# Minibinder substitutions against a BadF/BadG/BcrA/BcrD type ATPase domain

The binder covers an exposed β-strand edge, the helices on either side and part of a neighbouring sheet. This surface belongs to an ATPase BadF/BadG/BcrA/BcrD type domain-containing protein from ecological metagenomes. All structures here are computed, and every gain, loss or tie is an estimate rather than a measurement.

Target sequence: MIVAGLDIGSLTIKTLILEDEKIKSFTIIPAGADVNKLTRDCLEMTLKKSGDDLKNLSSIVATGYGRINIPFSDKSITEITCHALGANWLNPKTRTVIDIGGQDSKVISIDKNGRVVDFIMNDKCAAGTGRFLEVMAIGKL

Starting 80-residue minibinder: EKFDRITIIISEDDNGDPTFTIIFESEDEIVVLEVEPSSSLDLTDFARELKKSMNPDDVEKLLKGAKGGVIRKARFRERQ

Backbone model:
């Protein structure tokens, strides 16, 4: 089973091909005005790298800021949900994910199945990032 | 400052002690630090350094000053 993941961010667009839980290929390009076209172009580049065809994909899942502008995706899922699932995929014993972006920070608590239990966002990431790390570290001790 | 995003994944080892994976992302590069932090790691200094630089080399330097330190480092680049 071959699936594609699309991350449409404000700065970059990323596409990735996964087959049987193994990463086959990925591509990262700068974001731009025509999100739909850029994301399709990025996905086509990634498919070419792995030698796959678009019609061989069982599912296309979009996330990120621009996910709602992608009509060819089968599902749109929030970044928080994708961070939780991705972190669980990397390490099944993961319970906390901290995401420090340019303008905001998120702390995400997850269960053993990679499902979000709770999350906190901080709009003033420059002022509050250290406090978020302290809270999460104390919680794990 | 090259890196736009940092993701910190906090997990447990087999003994229930915390382990950290730190992922630094830019437009064309991903650096992954797998960290076995010790009880001597100052989380305030760690957070301050992340906020200041968002640079894996600076974070690695800070971690080498604590017991445990960086266990594994991996770097991935998009082909031009």
């Amino acid at each position: 089973m071959i699936v594609a993941g699309l991350d449409i961010g404000s700065l970059t667009i990323k596409t990735l091909i996964l087959e049987d839980e193994k990463i086959k290929s990925f591509t990262i390009i700068p974001a731009g005005a025509d999100v739909n076209k850029l994301t399709r172009d990025c996905l086509e580049m990634t498919l070419k790298k792995s030698g796959d065809d678009l019609k061989n994909l069982s599912s296309i899942v979009a996330t990120g800021y621009g996910r709602i502008n992608i009509p060819f995706s089968d599902k749109s899922i929030t970044e928080i949900t994708c961070h939780a699932l991705g972190a669980n995929w990397l390490n099944p014993k993961t319970r906390t994910v901290i995401d420090i972006g340019g303008q905001d920070s998120k702390v995400i608590s997850i269960d053993k199945n990679g499902r979000v239990v709770d999350f906190i966002m901080n709009d003033k990431c420059a002022a509050g990032t250290g406090r978020f790390l302290e809270v999460m570290a104390i919680g794990k001790l | 400052e090259k890196f736009d995003r940092i993701t910190i994944i906090i997990s447990e080892d087999d003994n229930g002690d915390p382990t950290f994976t730190i992922i630094f992302e830019s437009e064309d590069e991903i650096v992954v630090l797998e960290v076995e932090p010790s009880s001597s790691l100052d989380l305030t200094d760690f957070a301050r350094e992340l906020k200041k630089s968002m640079n894996p080399d600076d974070v690695e330097k800070l971690l080498k000053g604590a017991k445990g330190g960086v266990i594994r480092k991996a770097r991935f680049r998009e082909r031009q």

Initially, the binder's first strand pairs with the target through backbone hydrogen bonds from Ile6, Ile8 and Ile10, while its first helix lies against target Gly130 and Leu133. Each design is built on and compared with the parent, meaning the best design so far. Residues belong to the binder unless marked as the target's.

## Arg5→Met and Ser11→Asn

With Arg5→Met and Ser11→Asn, predicted affinity falls sharply. In the parent, Arg5 forms salt bridges with target Glu79 and Asp99, and Ser11 hydrogen-bonds to target Asn91 and Thr94. Methionine cannot supply the charge, and asparagine has a different reach from serine. The design cannot be placed reliably on the target, perhaps because both ends of the first strand lose polar anchors.

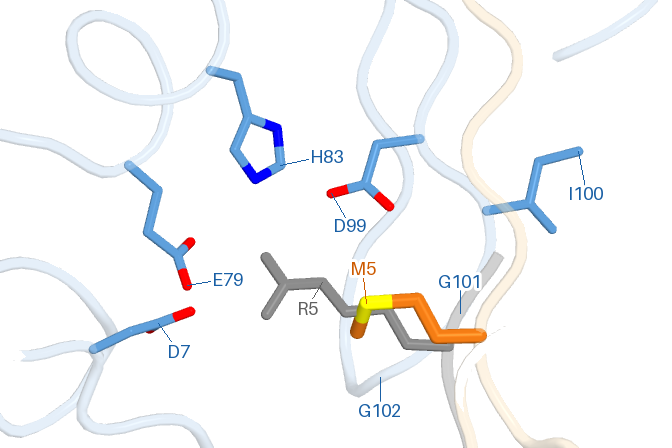
Arg5→Met near target Glu79, His83 and Asp99, with the old side chain gray, the new one orange and target residues blue. Each close-up shows one of several predicted models, with close polar atoms joined by dashes; the text follows the consensus of the predictions, so the two can differ.

## Glu27→Phe and Leu50→Asn

The design carrying Glu27→Phe and Leu50→Asn is predicted to bind worse. Phe27, in a loop, rests on target Thr12 and Pro30, improving on glutamate's faint contacts. However, the binder shifts and Glu78 loses its salt bridge to target Lys49. Helix position 50 has no lasting target contact in either form, so a polar residue there may disturb the binder's own packing.

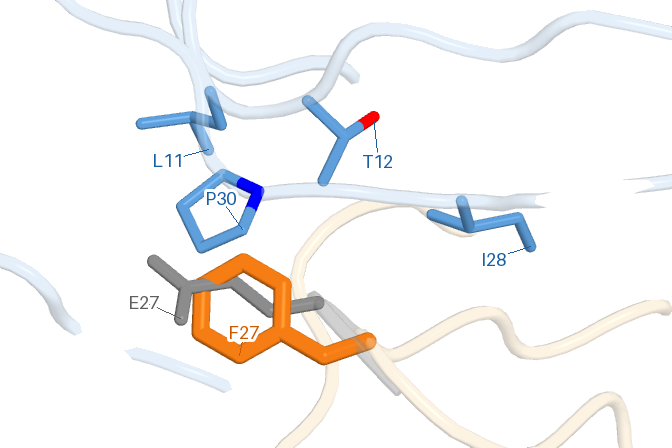
Glu27→Phe beside target Thr12, Ile28 and Pro30.

## Ile23→Val, Ala47→Gly and Glu78→Asp

Ile23→Val, Ala47→Gly and Glu78→Asp leave predicted affinity about level, and the parent stays. Val23 gives up a marginal contact with target Leu90, and Gly47 loses most of alanine's helix packing. In the fourth strand, Asp78 trades the salt bridge for contact with target Thr27 and a hydrogen bond to the backbone of target Ile28. Gains and losses may cancel.

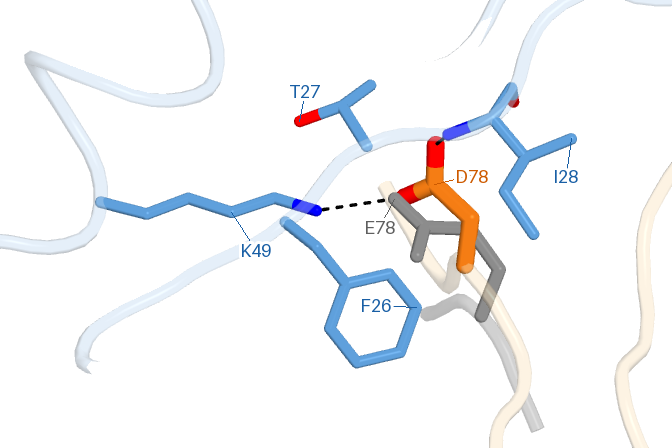
Glu78→Asp with target Thr27, Ile28 and Lys49.

## Ile10→Val and Glu12→Thr

Ile10→Val together with Glu12→Thr is predicted to strengthen binding, and this design becomes the parent. Valine keeps the backbone bonds to target Arg95 and Thr96 and adds packing against target Leu141. Thr12, like the glutamate, only grazes the target. Both new residues are β-branched, which suits a strand.

The helix also gains contacts: Leu43 with target Ile98, Thr44 with target Leu133, and Lys51 with target Ile100. These may outweigh the loss of Ile8's side-chain packing and Ser11's bond to target Asn91.

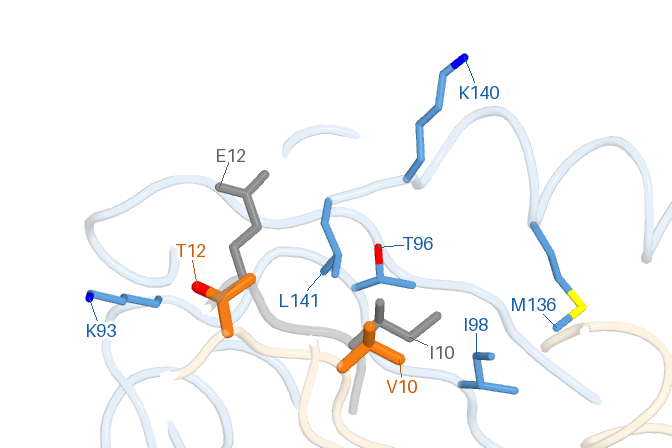
Ile10→Val and Glu12→Thr near target Lys93, Thr96 and Leu141.

## Phe20→Leu, Glu25→Ile and Glu78→Asn

Predicted affinity rises with Phe20→Leu, Glu25→Ile and Glu78→Asn, and all three are carried forward. Position 20 stays off the interface. Ile25 gives up a salt bridge to target Lys14, and Asn78 exchanges the one to target Lys49 for a hydrogen bond to the backbone of target Ile28. Elsewhere, Thr7 gains a bond to target Asp99 and Ile30 settles against target Phe26. Close fit may matter more here than exposed charge pairs, though no single substitution can be credited.

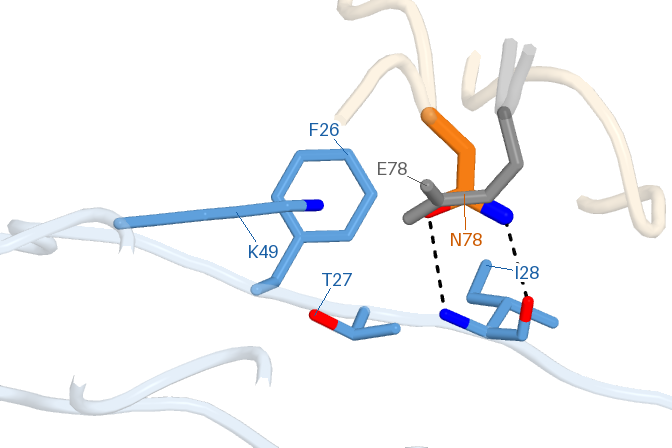
Glu78→Asn alongside target Phe26, Ile28 and Lys49.

## Ile6→Asp, Glu27→Ile and Asn78→Trp

Combining Ile6→Asp, Glu27→Ile and Asn78→Trp gives a design expected to be a much weaker binder. Asp6 loses the backbone bond to target Ile100, plausibly because aspartate is a poor strand former. Trp78 leans on target Phe26 but drops asparagine's hydrogen bond, and Ser11 loses its bond to target Thr94. Ile27's new packing on target Thr12 and Pro30 apparently cannot compensate.

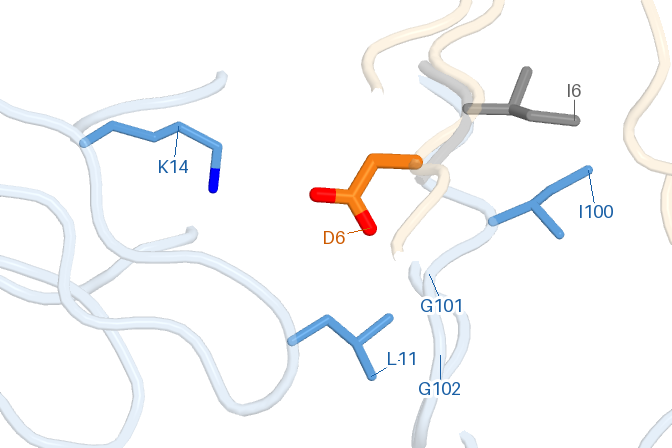
Ile6→Asp near target Ile100 and Gly101.

## Thr7→Val, Ser11→Tyr and Thr44→Ile

The design with Thr7→Val, Ser11→Tyr and Thr44→Ile underperforms the parent in silico. Valine has threonine's shape but no hydroxyl to bond with target Asp99. Tyr11 lies against target Asn91 and Lys93 without serine's bond to target Thr94, and Ile44 loses contact with target Leu133. The small hydroxyl side chains seem to fit in ways these replacements do not.

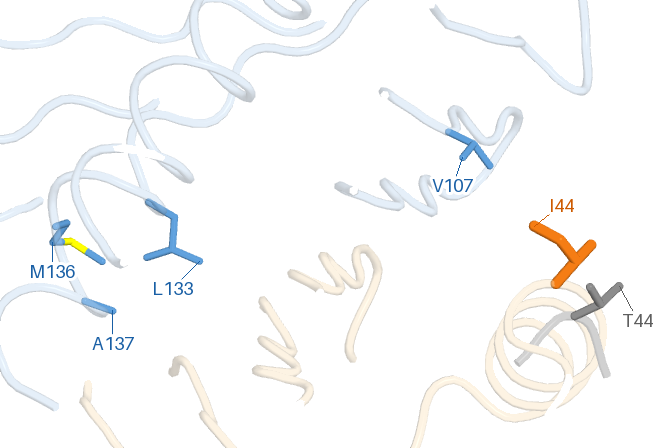
Thr44→Ile with target Leu133, Met136 and Ala137.

## Leu43→Tyr and Ala47→Trp

Leu43→Tyr and Ala47→Trp are together predicted to weaken binding. Trp47 reaches target Ile98, Ala137 and Leu141, far more than alanine does. But Tyr43 leaves target Ile98, Thr44 leaves target Leu133, and Lys51 moves from target Ile100 to Gly130. Two large rings probably displace a helix that already fits.

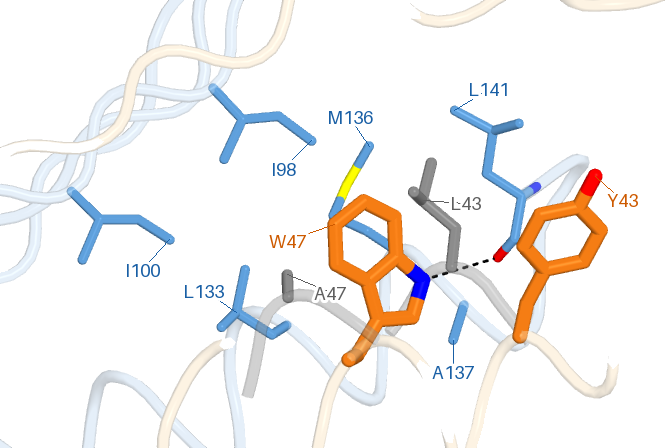
Ala47→Trp and Leu43→Tyr among target Ile98, Leu133, Ala137 and Leu141.

## Arg5→Glu and Glu27→Asp

After Arg5→Glu and Glu27→Asp, predicted affinity falls. Glu5 finds a salt bridge with target Lys14 but loses arginine's packing and charge pairing with target Asp99. An acid is probably ill suited to this acidic neighbourhood. The shorter Asp27 retains only a faint contact with target Ile28.

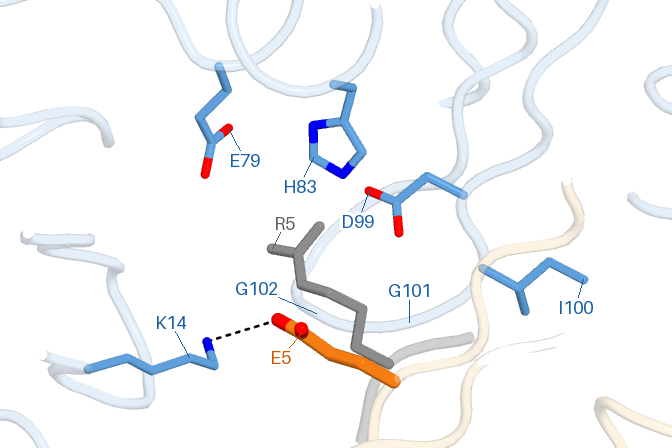
Arg5→Glu near target Lys14, Glu79 and Asp99.

## Ile8→Phe, Ile30→Trp and Asn78→Tyr

Ile8→Phe, Ile30→Trp and Asn78→Tyr yield a design predicted to bind worse. Phe8 keeps its backbone bond and adds packing on target Ile98 and Ile100. Trp30, in the third strand, loses isoleucine's contacts with target Phe26 and Ile28. Tyr78 covers those residues but lacks asparagine's hydrogen bond, and Leu43 leaves target Leu141. Extra aromatic bulk seems to come at the expense of existing contacts.

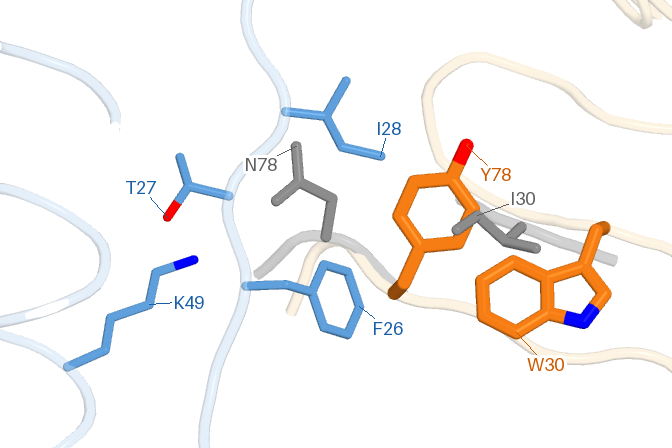
Asn78→Tyr and Ile30→Trp by target Phe26 and Ile28.

## Ile8→Phe and Asp13→Glu

The pairing of Ile8→Phe with Asp13→Glu underperforms in silico. Phe8 again packs on target Ile98 and Ile100, while position 13 only brushes target Lys93 either way. Arg5 gains a salt bridge to target Asp104, and Ser11 shifts its packing from target Asn91 to Lys93. These contacts do not explain the drop, although Phe8's presence in both weaker designs casts suspicion on the ring.

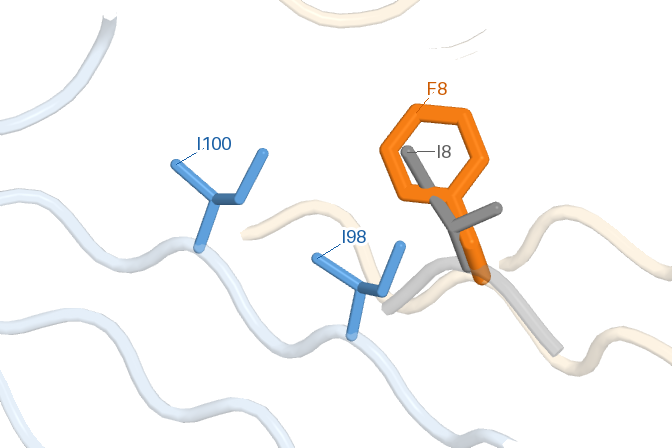
Ile8→Phe against target Ile98 and Ile100.

## Val10→Asn and Ser11→Lys

Val10→Asn with Ser11→Lys is predicted to weaken binding greatly. Asn10 preserves the backbone bonds but loses valine's nonpolar contact with target Leu141. Lys11 touches target Asn91 and Thr94 without serine's hydrogen bond. Backbone pairing alone appears insufficient at this end of the strand.

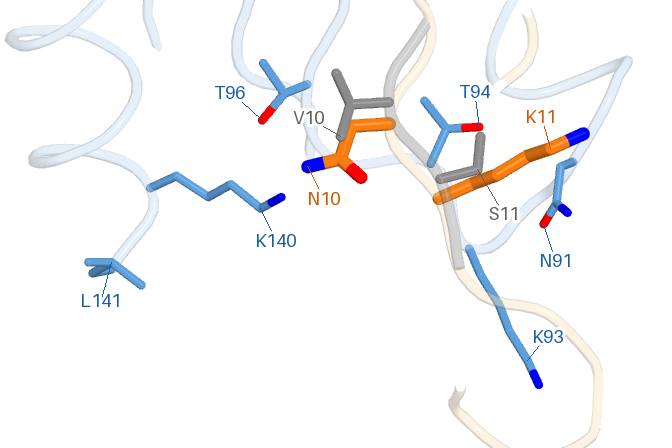
Val10→Asn and Ser11→Lys near target Asn91, Thr94, Thr96 and Leu141.

## Glu27→Ile, Phe76→Arg and Gln80→Leu

With Glu27→Ile, Phe76→Arg and Gln80→Leu, the design is expected to be a weaker binder. Ile27 packs along target Ile28, Ile29 and Pro30. However, Arg76 abandons phenylalanine's contact with target Phe26, and terminal Leu80 loses glutamine's contact with target Lys49. These losses, including a ring-to-ring contact, probably outweigh the loop's gain.

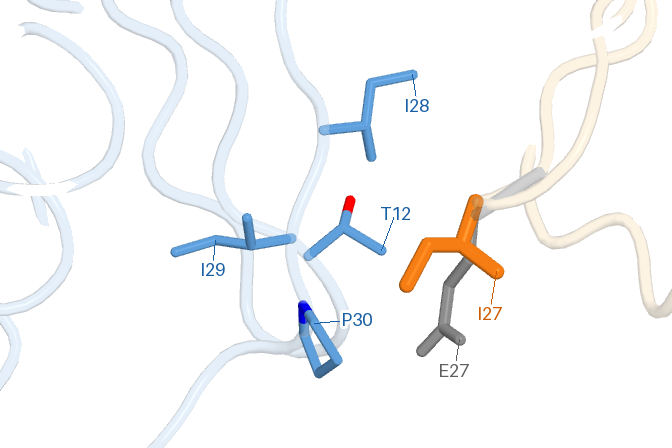
Glu27→Ile beside target Ile28, Ile29 and Pro30.

## Arg5→His and Glu27→Phe

Predicted affinity is essentially unchanged by Arg5→His and Glu27→Phe, so neither is kept. His5 replaces the salt bridge to target Asp99 with a hydrogen bond and avoids arginine's like-charge approach to target Lys106. Phe27 spreads over target Thr12, Ile28, Ile29 and Pro30. Better loop packing may offset a weaker anchor, or both substitutions may be nearly neutral.

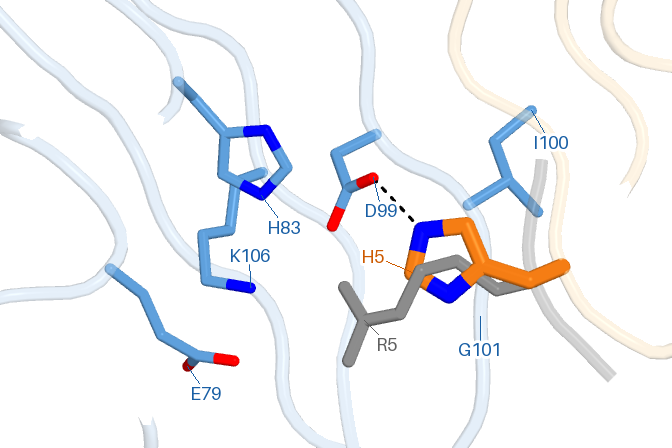
Arg5→His with target Asp99, Gly101 and Lys106.

## Glu27→Met and Met54→Lys

The design with Glu27→Met and Met54→Lys outperforms in silico and becomes the parent. Met27 packs on target Thr12, Ile28, Ile29 and Pro30, a largely nonpolar patch that glutamate hardly reaches. Lys54, in the loop after the helix, gives up only a marginal contact with target Ile100. Flexible, nonpolar methionine is a plausible source of the gain, but phenylalanine and isoleucine also reach this patch in designs that do not improve, so the accompanying substitutions may matter.

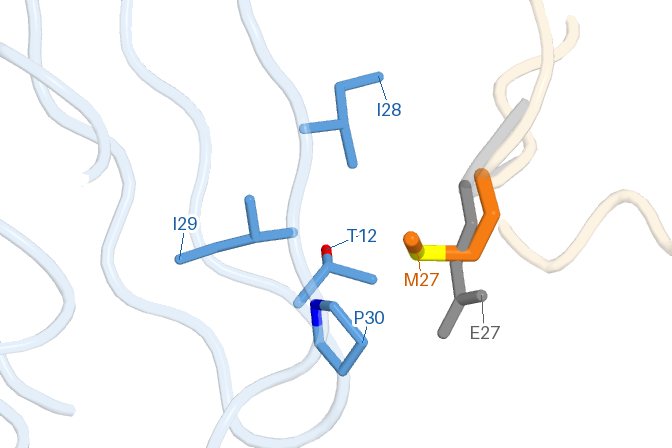
Glu27→Met over target Thr12, Ile28, Ile29 and Pro30.

## Leu43→Pro and Ala47→Ser

Leu43→Pro plus Ala47→Ser is predicted to bind worse. Pro43 loses leucine's packing on target Ile98, and its rigid backbone may distort the helix. Ser47 meets target Phe132, and Lys54 bonds to the backbone of target Gly101, but Lys51 leaves target Ile100. The helix appears to slip from its nonpolar seat.

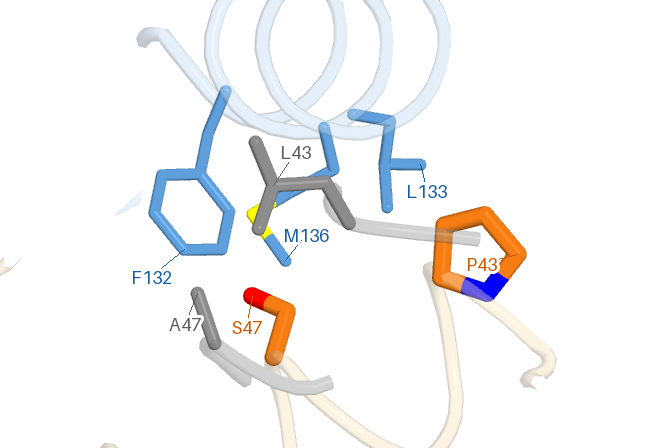
Leu43→Pro and Ala47→Ser near target Phe132, Leu133 and Met136, with the old binder laid onto the new pose.

## Ile6→Arg, Leu20→Phe and Arg48→Leu

Predicted affinity falls with Ile6→Arg, Leu20→Phe and Arg48→Leu. Arg6 keeps the backbone bond to target Ile100 and packs against it, Phe20 stays off the interface, and Leu48 meets target Glu134, a poor match for a nonpolar residue. The likelier costs are indirect: Arg5 loses a salt bridge to target Glu79, Ser11 leaves target Asn91, and Leu43 leaves target Ile98.

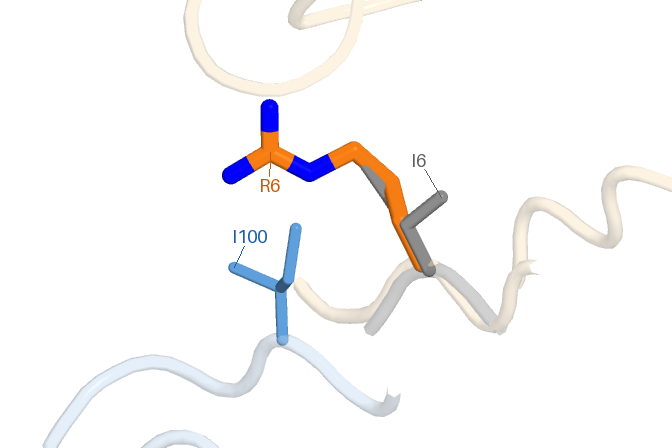
Ile6→Arg next to target Ile100.

## The resulting design

The best design overall carries Ile10→Val, Glu12→Thr, Phe20→Leu, Glu25→Ile, Glu27→Met, Met54→Lys and Glu78→Asn. It is predicted to bind far better than the starting design, and its interface is modelled with confidence.

Final sequence: EKFDRITIIVSTDDNGDPTLTIIFISMDEIVVLEVEPSSSLDLTDFARELKKSKNPDDVEKLLKGAKGGVIRKARFRNRQ

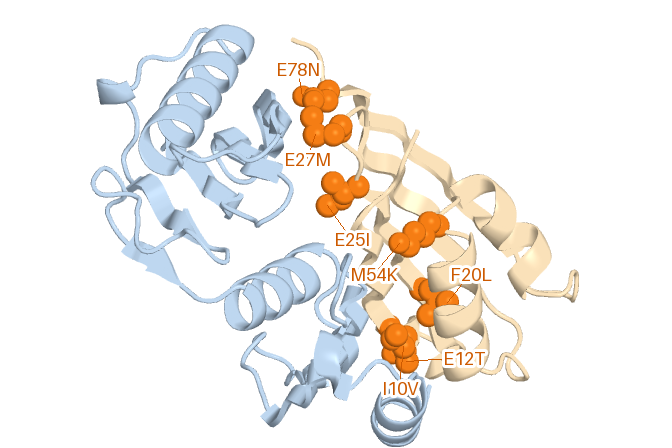
The final complex, with the target pale blue, the binder pale orange and side chains that differ from the start as orange spheres.

## What this target wants from a binder

The predictions favor an intact first strand, with β-branched, nonpolar residues at positions 6, 8 and 10 pairing with target Arg95 to Ile100, and Ile9 packing on target Ala87 and Thr94. Polar anchors accompany them: Arg5 for target Glu79 and Asp99, with histidine a possible alternative, Thr7 for target Asp99, Ser11 for target Thr94, and Asp14 for target Lys93.

On the helix, the favored arrangement has Leu43, Thr44 and Lys51 against target Ile98, Leu133 and Ile100 respectively, with a small residue at 47. The patch from target Phe26 to Pro30 suits nonpolar Met27, Ile30 and Phe76, alongside a short hydrogen-bonding side chain such as Asn78.

The predictions disfavor acids at 5 or 6, a polar residue at 10, larger residues at 11, proline at 43, and aromatic bulk at 8, 30, 43, 47 or 78. Because substitutions are always tested in groups, these preferences are inferences. Across the designs, added contact tends to help only when the strand's anchors and the helix's packing survive.